Editing a nanobody against a RelE/ParE family toxin

The target is a type II toxin-antitoxin system RelE/ParE family toxin from Rhodobacterales.

Target sequence: MAEWRLTAGSRADLRDIWAYSYDQWGEARASSYLSELEERFERLARLPFRDWGDIRPGLRSSRAERHVVFWQFDAEGVPAIAAILHERMNFLDHLKQRMGPTPE

Starting nanobody, numbered sequentially along the chain: DVQLVESGGGLVQPGGSLRLSCAASESISGIISLAWYRQGPGEQRELVAVIIRERITIYADSVKGRFTISRDNAKNMVYLLMSNLRPEDTAVYYCNRGRDGPWGQGTQVTVSS

The predicted pose of the binder on its target:
Amino acid sequence: MAEWRLTAGSRADLRDIWAYSYDQWGEARASSYLSELEERFERLARLPFRDWGDIRPGLRSSRAERHVVFWQFDAEGVPAIAAILHERMNFLDHLKQRMGPTPE
Amino acid sequence: DVQLVESGGGLVQPGGSLRLSCAASESISGIISLAWYRQGPGEQRELVAVIIRERITIYADSVKGRFTISRDNAKNMVYLLMSNLRPEDTAVYYCNRGRDGPWGQGTQVTVSS
Repeated sequence: MAEWRLTAGSRADLRDIWAYSYDQWGEARASSYLSELEERFERLARLPFRDWGDIRPGLRSSRAERHVVFWQFDAEGVPAIAAILHERMNFLDHLKQRMGPTPE
Repeated sequence: DVQLVESGGGLVQPGGSLRLSCAASESISGIISLAWYRQGPGEQRELVAVIIRERITIYADSVKGRFTISRDNAKNMVYLLMSNLRPEDTAVYYCNRGRDGPWGQGTQVTVSS
């Protein structure tokens, strides 16, 4: 099983996705959707990515269902997921707010 | 139909720890989500923690950083490790596979000095 980890920000994103999906479609579909996201997380290091180095050196994104996963390798070489944003969001605005001049 | 039986509750002082257990009558390896809920006196049942597959965990804000949900598919068990317990954590705790199944009797946790 490939290593990956969440950050405080992406953990909050998953909670929001769960809550929204649960309210719209019920527990079964919300759980299936998050399970599909997890399967994509396991493949981040092996799949094509878009480069977001202009926002933060090493930052990448990969598509996962209706969301885009923003991630980078941590110091141990493990994919760390920084954000999970809906495909219709304005990524630049959200990324700049999340990753502004005060780095995590 | 899988049956889920909660245990491990008790009386504990504030700041204390407990581990709740949830034993399944059948294999849980095919169950995508398993969760703990709780219901305090005169309150509605609320989600405490959910584990999806093996690694995605979601916690209520009130317990984040203090509680840990886990599952052991080989033993057909779900756990809730509770630490730094507070009086407001007093409730009957229930284990369920997503709100749709029947509820068990739960296990009482009382946090009191």

All structures and binding effects described here are computed predictions, not laboratory measurements.

Trial 1. Relative to the starting design, would Arg55Ser be expected to raise or lower binding?

Prediction: Lower it, most likely. Arg55, in the binder's CDR2 loop, rests against the target's Trp4. With serine there, the model cannot place the binder with confidence. A long side chain can lie along an aromatic ring, and serine is probably too short to do so. The starting design remains the current lead.

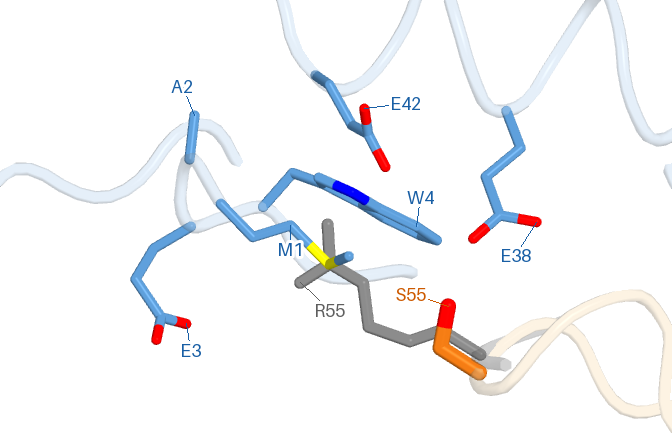
Arg55Ser, laid onto the earlier pose near the target's Trp4 and Glu38, with the old side chain gray, the new one orange and target residues blue. In every panel, a dashed line is a polar contact in that particular model; the text follows the consensus of the predictions, so the two can differ.

Trial 2. Suppose Ile58Ala were introduced into the binder. What would happen to its binding?

Prediction: It would probably weaken a great deal. Ile58 of CDR2 sits against the target's Trp18 and Leu34, and the alanine variant has no reliable placement. A methyl group presumably covers too little of this hydrophobic patch. The edit is dropped.

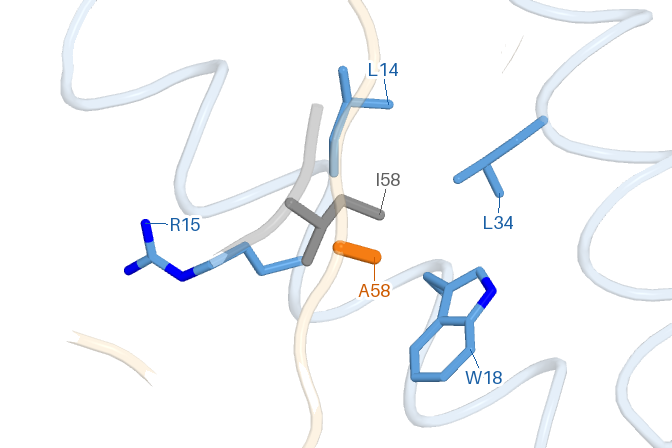
Ile58Ala beside the target's Leu14, Arg15, Trp18 and Leu34.

Trial 3. Is the Gly101Ala variant worth pursuing for binding?

Prediction: Yes, it should bind better. Neither glycine nor alanine at this CDR3 position touches the target consistently. Elsewhere, the binder's Arg99 gains a salt bridge to the target's Glu27, while the binder's Arg53 settles against Glu39 and loses its salt bridge to Glu38. Alanine allows fewer backbone conformations than glycine, so it may help indirectly by steadying the loop. This variant becomes the current lead.

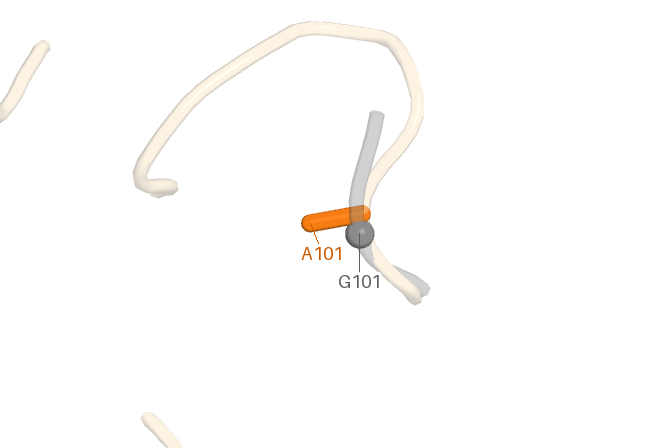
Gly101Ala, with the old binder laid onto the new pose and no target residue close enough to draw.

Trial 4. Relative to the current lead, would Glu54Arg be expected to raise or lower binding?

Prediction: Raise it, most likely. Glu54 of CDR2 only leans on the target's Met1. Arginine forms a salt bridge with the target's Glu42 and a backbone hydrogen bond to Glu38, and the binder's Ile56 now reaches the target's Phe41. This part of the toxin is rich in glutamate, so reversing the charge plausibly turns repulsion into attraction. The edit joins Gly101Ala in the current lead.

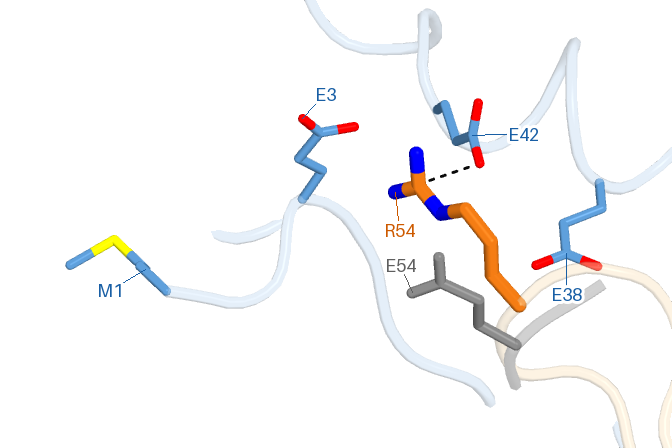
Glu54Arg among the target's Met1, Glu3, Glu38 and Glu42.

Trial 5. Suppose Arg53His/Thr57Ile were introduced into CDR2. What would happen to binding?

Prediction: It would probably weaken. Arg53 lies against the target's Glu38 and Glu39, forming a salt bridge with the latter. Histidine, shorter and mostly uncharged, touches Ser35 and Glu38 without that bridge. Thr57 grazes the target's Arg11, whereas isoleucine has no lasting contact, and the binder's Ile56 shifts from Phe41 to Leu34. The lost charge is a plausible cause, but this trial cannot separate the edits. Neither is kept.

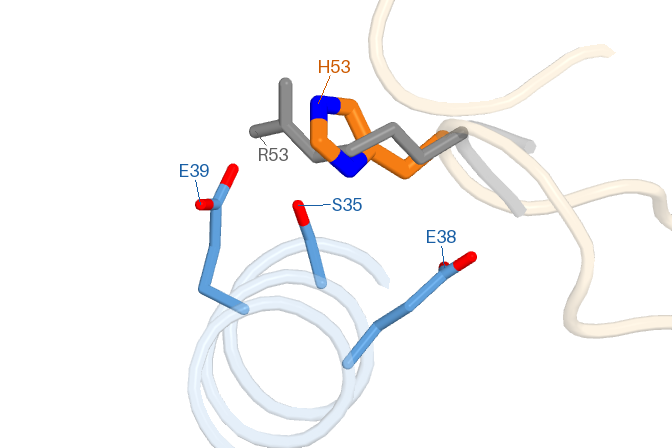
Arg53His beside the target's Ser35, Glu38 and Glu39.

Trial 6. Is the Gly98Pro variant worth pursuing for binding?

Prediction: No, it should bind worse. Gly98 of CDR3 only brushes the target's Glu27, while proline presses against Glu27 and Ala28. However, the binder's neighboring Arg99 loses a hydrogen bond to the target's Tyr22. Proline's ring may force the loop into a less suitable shape, outweighing the added contact. The current lead stands.

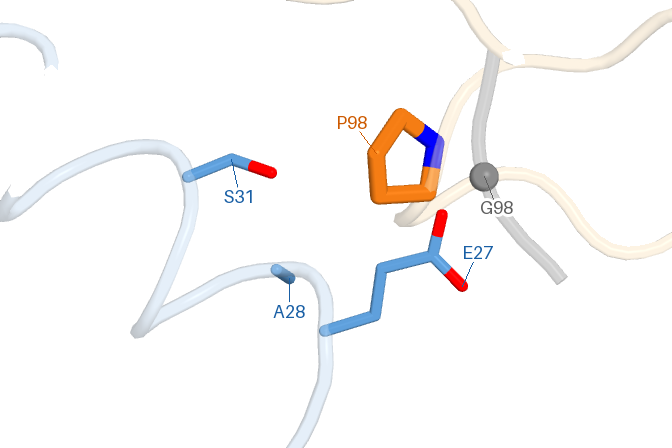
Gly98Pro near the target's Glu27, Ala28 and Ser31.

Trial 7. Would Ile56Gly be expected to raise or lower binding relative to the current lead?

Prediction: Lower it sharply, most likely. Ile56 of CDR2 nestles against the target's Leu14, Glu38 and Phe41. With glycine, no convincing complex emerges. Removing the side chain probably leaves the leucine and phenylalanine without a nonpolar partner, and may loosen the loop too. Ile56 stays.

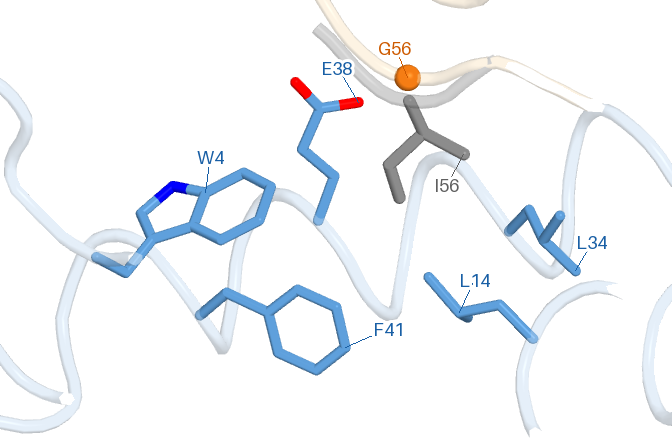
Ile56Gly, laid onto the earlier pose near the target's Leu14, Glu38 and Phe41.

Trial 8. Suppose the binder carried Arg54Lys/Tyr59Phe. What would happen to its binding?

Prediction: Probably little change at all. Lysine preserves both the salt bridge to the target's Glu42 and the backbone hydrogen bond to Glu38. Tyr59, also in CDR2, skims the target's Arg15, and phenylalanine gives up that faint contact. The result suggests that either long, positive side chain can serve at position 54. The current lead keeps Arg54 and Tyr59.

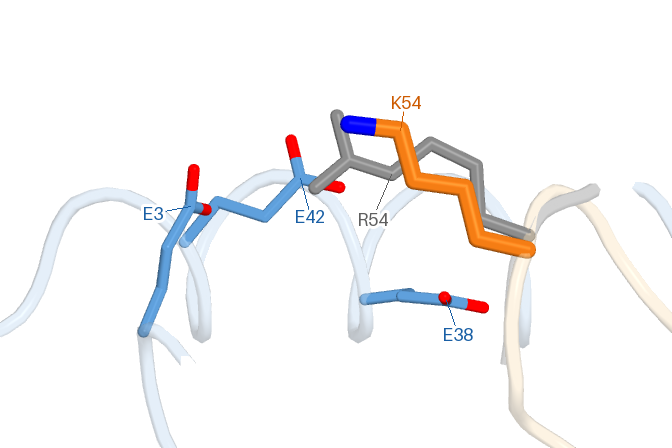
Arg54Lys with the target's Glu3, Glu38 and Glu42.

Trial 9. Is the Arg55Asn variant worth pursuing for binding?

Prediction: No, it should bind much worse. Like arginine, asparagine touches the target's Trp4 and makes a backbone hydrogen bond to Glu38. What disappears is the hydrogen bond from Arg55 to the backbone of Trp4. Taken with the serine variant, this suggests that a short polar residue cannot replace arginine's reach and charge. The edit is set aside.

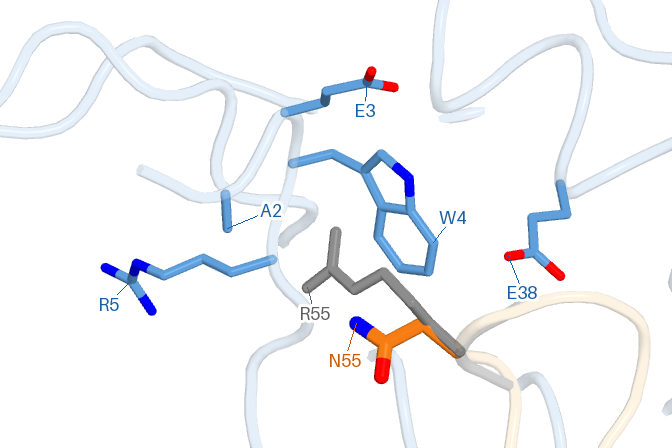
Arg55Asn near the target's Glu3, Trp4 and Glu38.

Trial 10. Compared with the current lead, would Ile32Tyr be expected to raise or lower binding?

Prediction: Lower it, most likely. Ile32 of CDR1 lightly touches the target's Ser31 and Ser35. Tyrosine sits more firmly on Ser35 and no longer meets Ser31. These contacts do not explain the decline, though the larger ring may fit poorly so near the target's helix. Ile32 is retained.

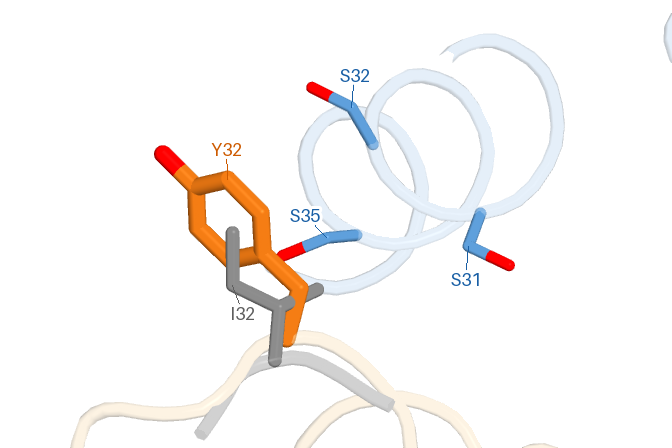
Ile32Tyr beside the target's Ser31, Ser32 and Ser35.

Trial 11. Suppose Ile31Gly/Gly98Asn were introduced. What would happen to binding?

Prediction: It would likely improve. Ile31 of CDR1 has no consistent target contact, and glycine just reaches the target's Ser35. In CDR3, Asn98 brushes the target's Glu27 much as glycine does. The binder's Arg53 also loses its salt bridge to Glu39. The contacts offer no clear reason for the gain, and neither edit can be credited alone. Both pass into the current lead.

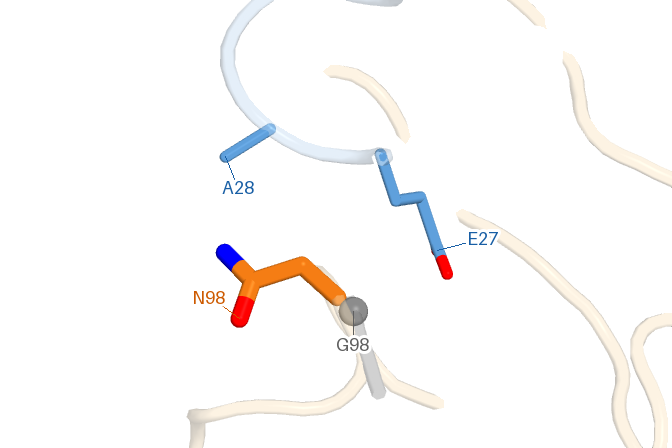
Gly98Asn near the target's Glu27 and Ala28.

Trial 12. Is Arg53His on its own worth pursuing for binding?

Prediction: No, it should bind far worse. In the current lead, Arg53 stretches across the target's Ser35, Glu38 and Glu39 and forms a salt bridge with Glu42. Histidine keeps only the contacts with Ser35 and Glu38. The binder's Asn98 and Arg99 gain packing and a backbone hydrogen bond, respectively, with the target's Glu27, but this does not compensate. Isolated here, the edit suggests that position 53 needs a long, positive side chain, even though its salt bridge partner varies between designs. Arg53 stays.

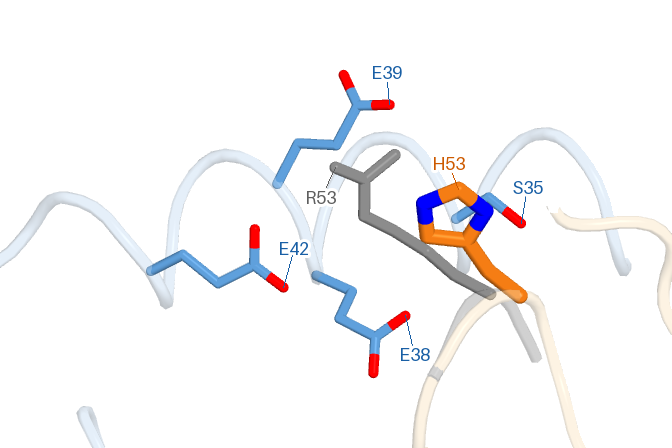
Arg53His with the target's Ser35, Glu38, Glu39 and Glu42.

Trial 13. Relative to the current lead, would Ile56Glu be expected to raise or lower binding?

Prediction: Lower it greatly, most likely. Ile56 fits against the target's Leu14, Glu38 and Phe41, with a backbone hydrogen bond to Glu38. The glutamate variant finds no dependable position on the target. Its negative charge would lie among nonpolar groups and beside another glutamate. Together with the glycine result, this points to a need for hydrophobic bulk. The edit is discarded.

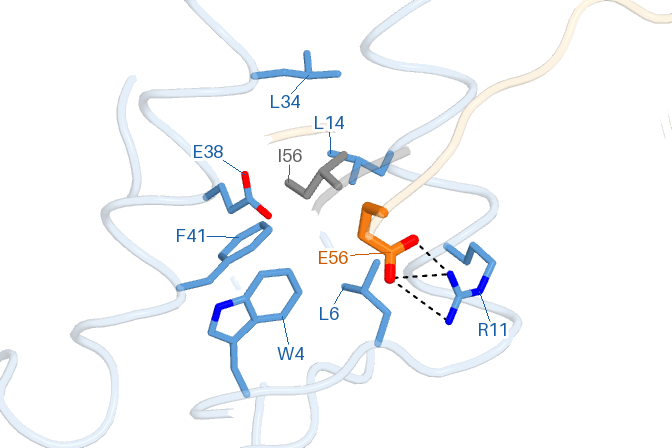
Ile56Glu amid the target's Trp4, Leu14, Leu34, Glu38 and Phe41.

Trial 14. Suppose Ile52His/Arg55Tyr were introduced into CDR2. What would happen to binding?

Prediction: It would probably weaken severely. Ile52 lies against the target's Ser31, Leu34 and Ser35, while Arg55 rests on Trp4 and hydrogen bonds to its backbone and to Glu38. With both replaced, the model is unsure how the proteins meet. A polar ring at 52 may fit badly, and tyrosine at 55 lacks arginine's charge and flexibility, so either could be responsible. The current lead is unchanged.

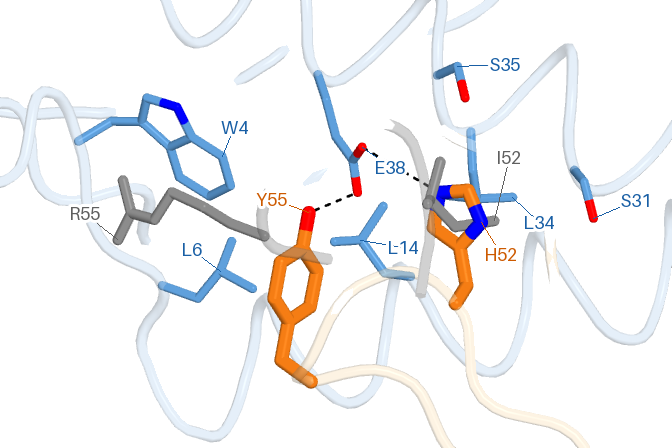
Ile52His/Arg55Tyr near the target's Trp4, Ser31, Leu34, Ser35 and Glu38.

Trial 15. Is the Ile52Glu variant worth pursuing for binding?

Prediction: No, it should bind much worse. Ile52 covers the target's Leu34 and nearby Ser31 and Ser35, and glutamate leaves the complex without a trustworthy arrangement. Burying a charge against leucine is costly, and the target's Glu38 may repel it as well. This site appears to prefer a nonpolar residue, and Ile52 remains.

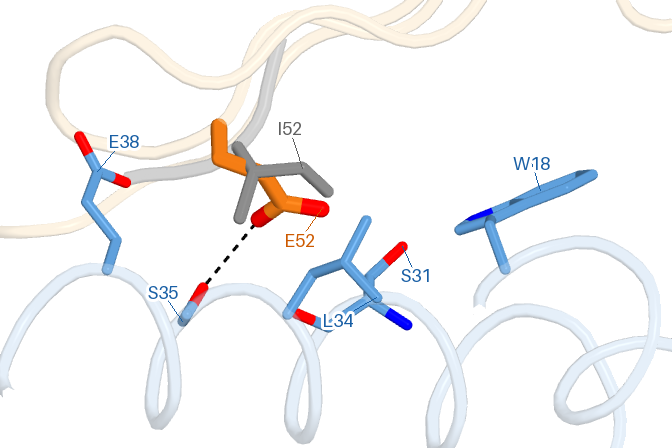
Ile52Glu beside the target's Trp18, Ser31, Leu34, Ser35 and Glu38.

Trial 16. Would Ile58Arg be expected to raise or lower binding relative to the current lead?

Prediction: Lower it substantially, most likely. Ile58 contacts the target's Arg15, Trp18 and Leu34. Arginine keeps Trp18 and reaches Leu14, but loses Arg15 and Leu34. Its positive charge probably suits neither the hydrophobic patch nor the target's arginine beside it. With alanine also faring badly, the site seems to need both bulk and nonpolar character. The edit is not kept.

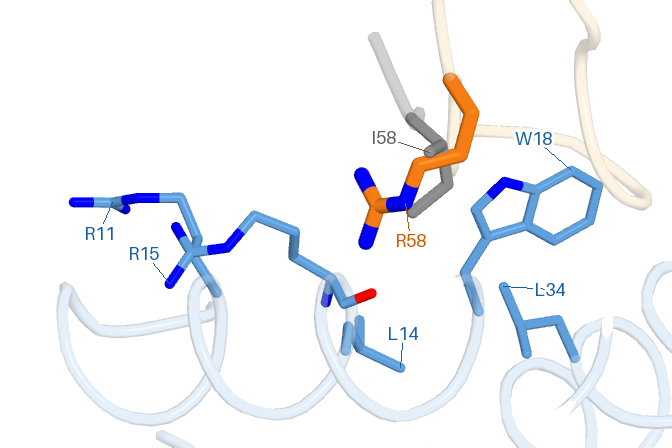
Ile58Arg among the target's Arg11, Leu14, Arg15, Trp18 and Leu34.

Trial 17. Suppose the binder carried Arg53Asn/Arg54Gly. What would happen to its binding?

Prediction: It would probably become far weaker. Both arginines form salt bridges with the target's Glu42, and Arg54 also pairs with Glu3. Asn53 touches only Glu38, Gly54 has no stable contact, and the binder's Ile56 loses its backbone hydrogen bond to Glu38. Removing positive charge from this acidic surface is the likely cause, though each edit's share is unknown. Neither is carried forward.

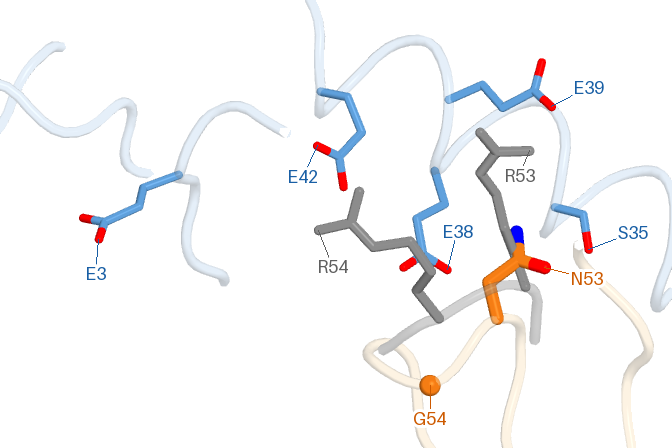
Arg53Asn/Arg54Gly near the target's Glu3, Ser35, Glu38, Glu39 and Glu42.

The best design overall is the lead from trial 11, carrying Ile31Gly/Glu54Arg/Gly98Asn/Gly101Ala. It is predicted to bind far better than the starting nanobody, with a confidently modelled interface.

Final sequence: DVQLVESGGGLVQPGGSLRLSCAASESISGGISLAWYRQGPGEQRELVAVIIRRRITIYADSVKGRFTISRDNAKNMVYLLMSNLRPEDTAVYYCNRNRDAPWGQGTQVTVSS

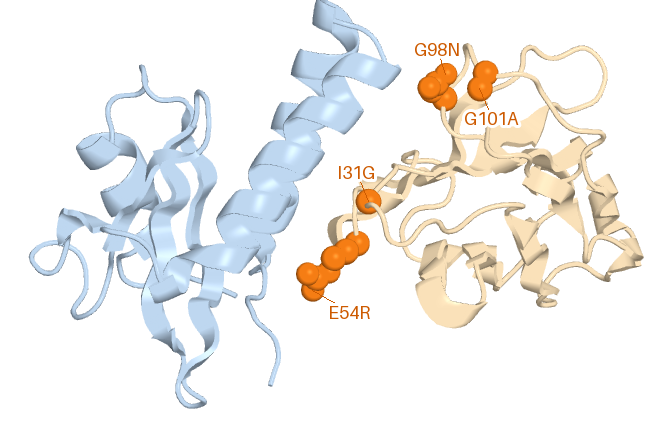
The final complex, with the target pale blue, the binder pale orange and side chains that differ from the start as orange spheres.

Against this target, the predictions favor a binder whose CDR2 does most of the work. Its isoleucines at 52, 56 and 58 cover the patch formed by the target's Leu14, Trp18, Leu34 and Phe41. Beside them, position 53 favors arginine and position 54 arginine or lysine, facing the target's Glu3, Glu38, Glu39 and Glu42, while Arg55 holds Trp4 and its backbone. In supporting roles not directly tested, the binder's Leu47 and Val50 lie against the target's Trp18, and its Tyr37 and Arg99 engage Glu27.

The predictions argue against shrinking the isoleucines at 56 and 58, putting charge into the hydrophobic patch, or stripping positive charge from positions 53 to 55. They also disfavor tyrosine at 32 and proline at 98, even though each sits more closely against the target than the residue it replaces.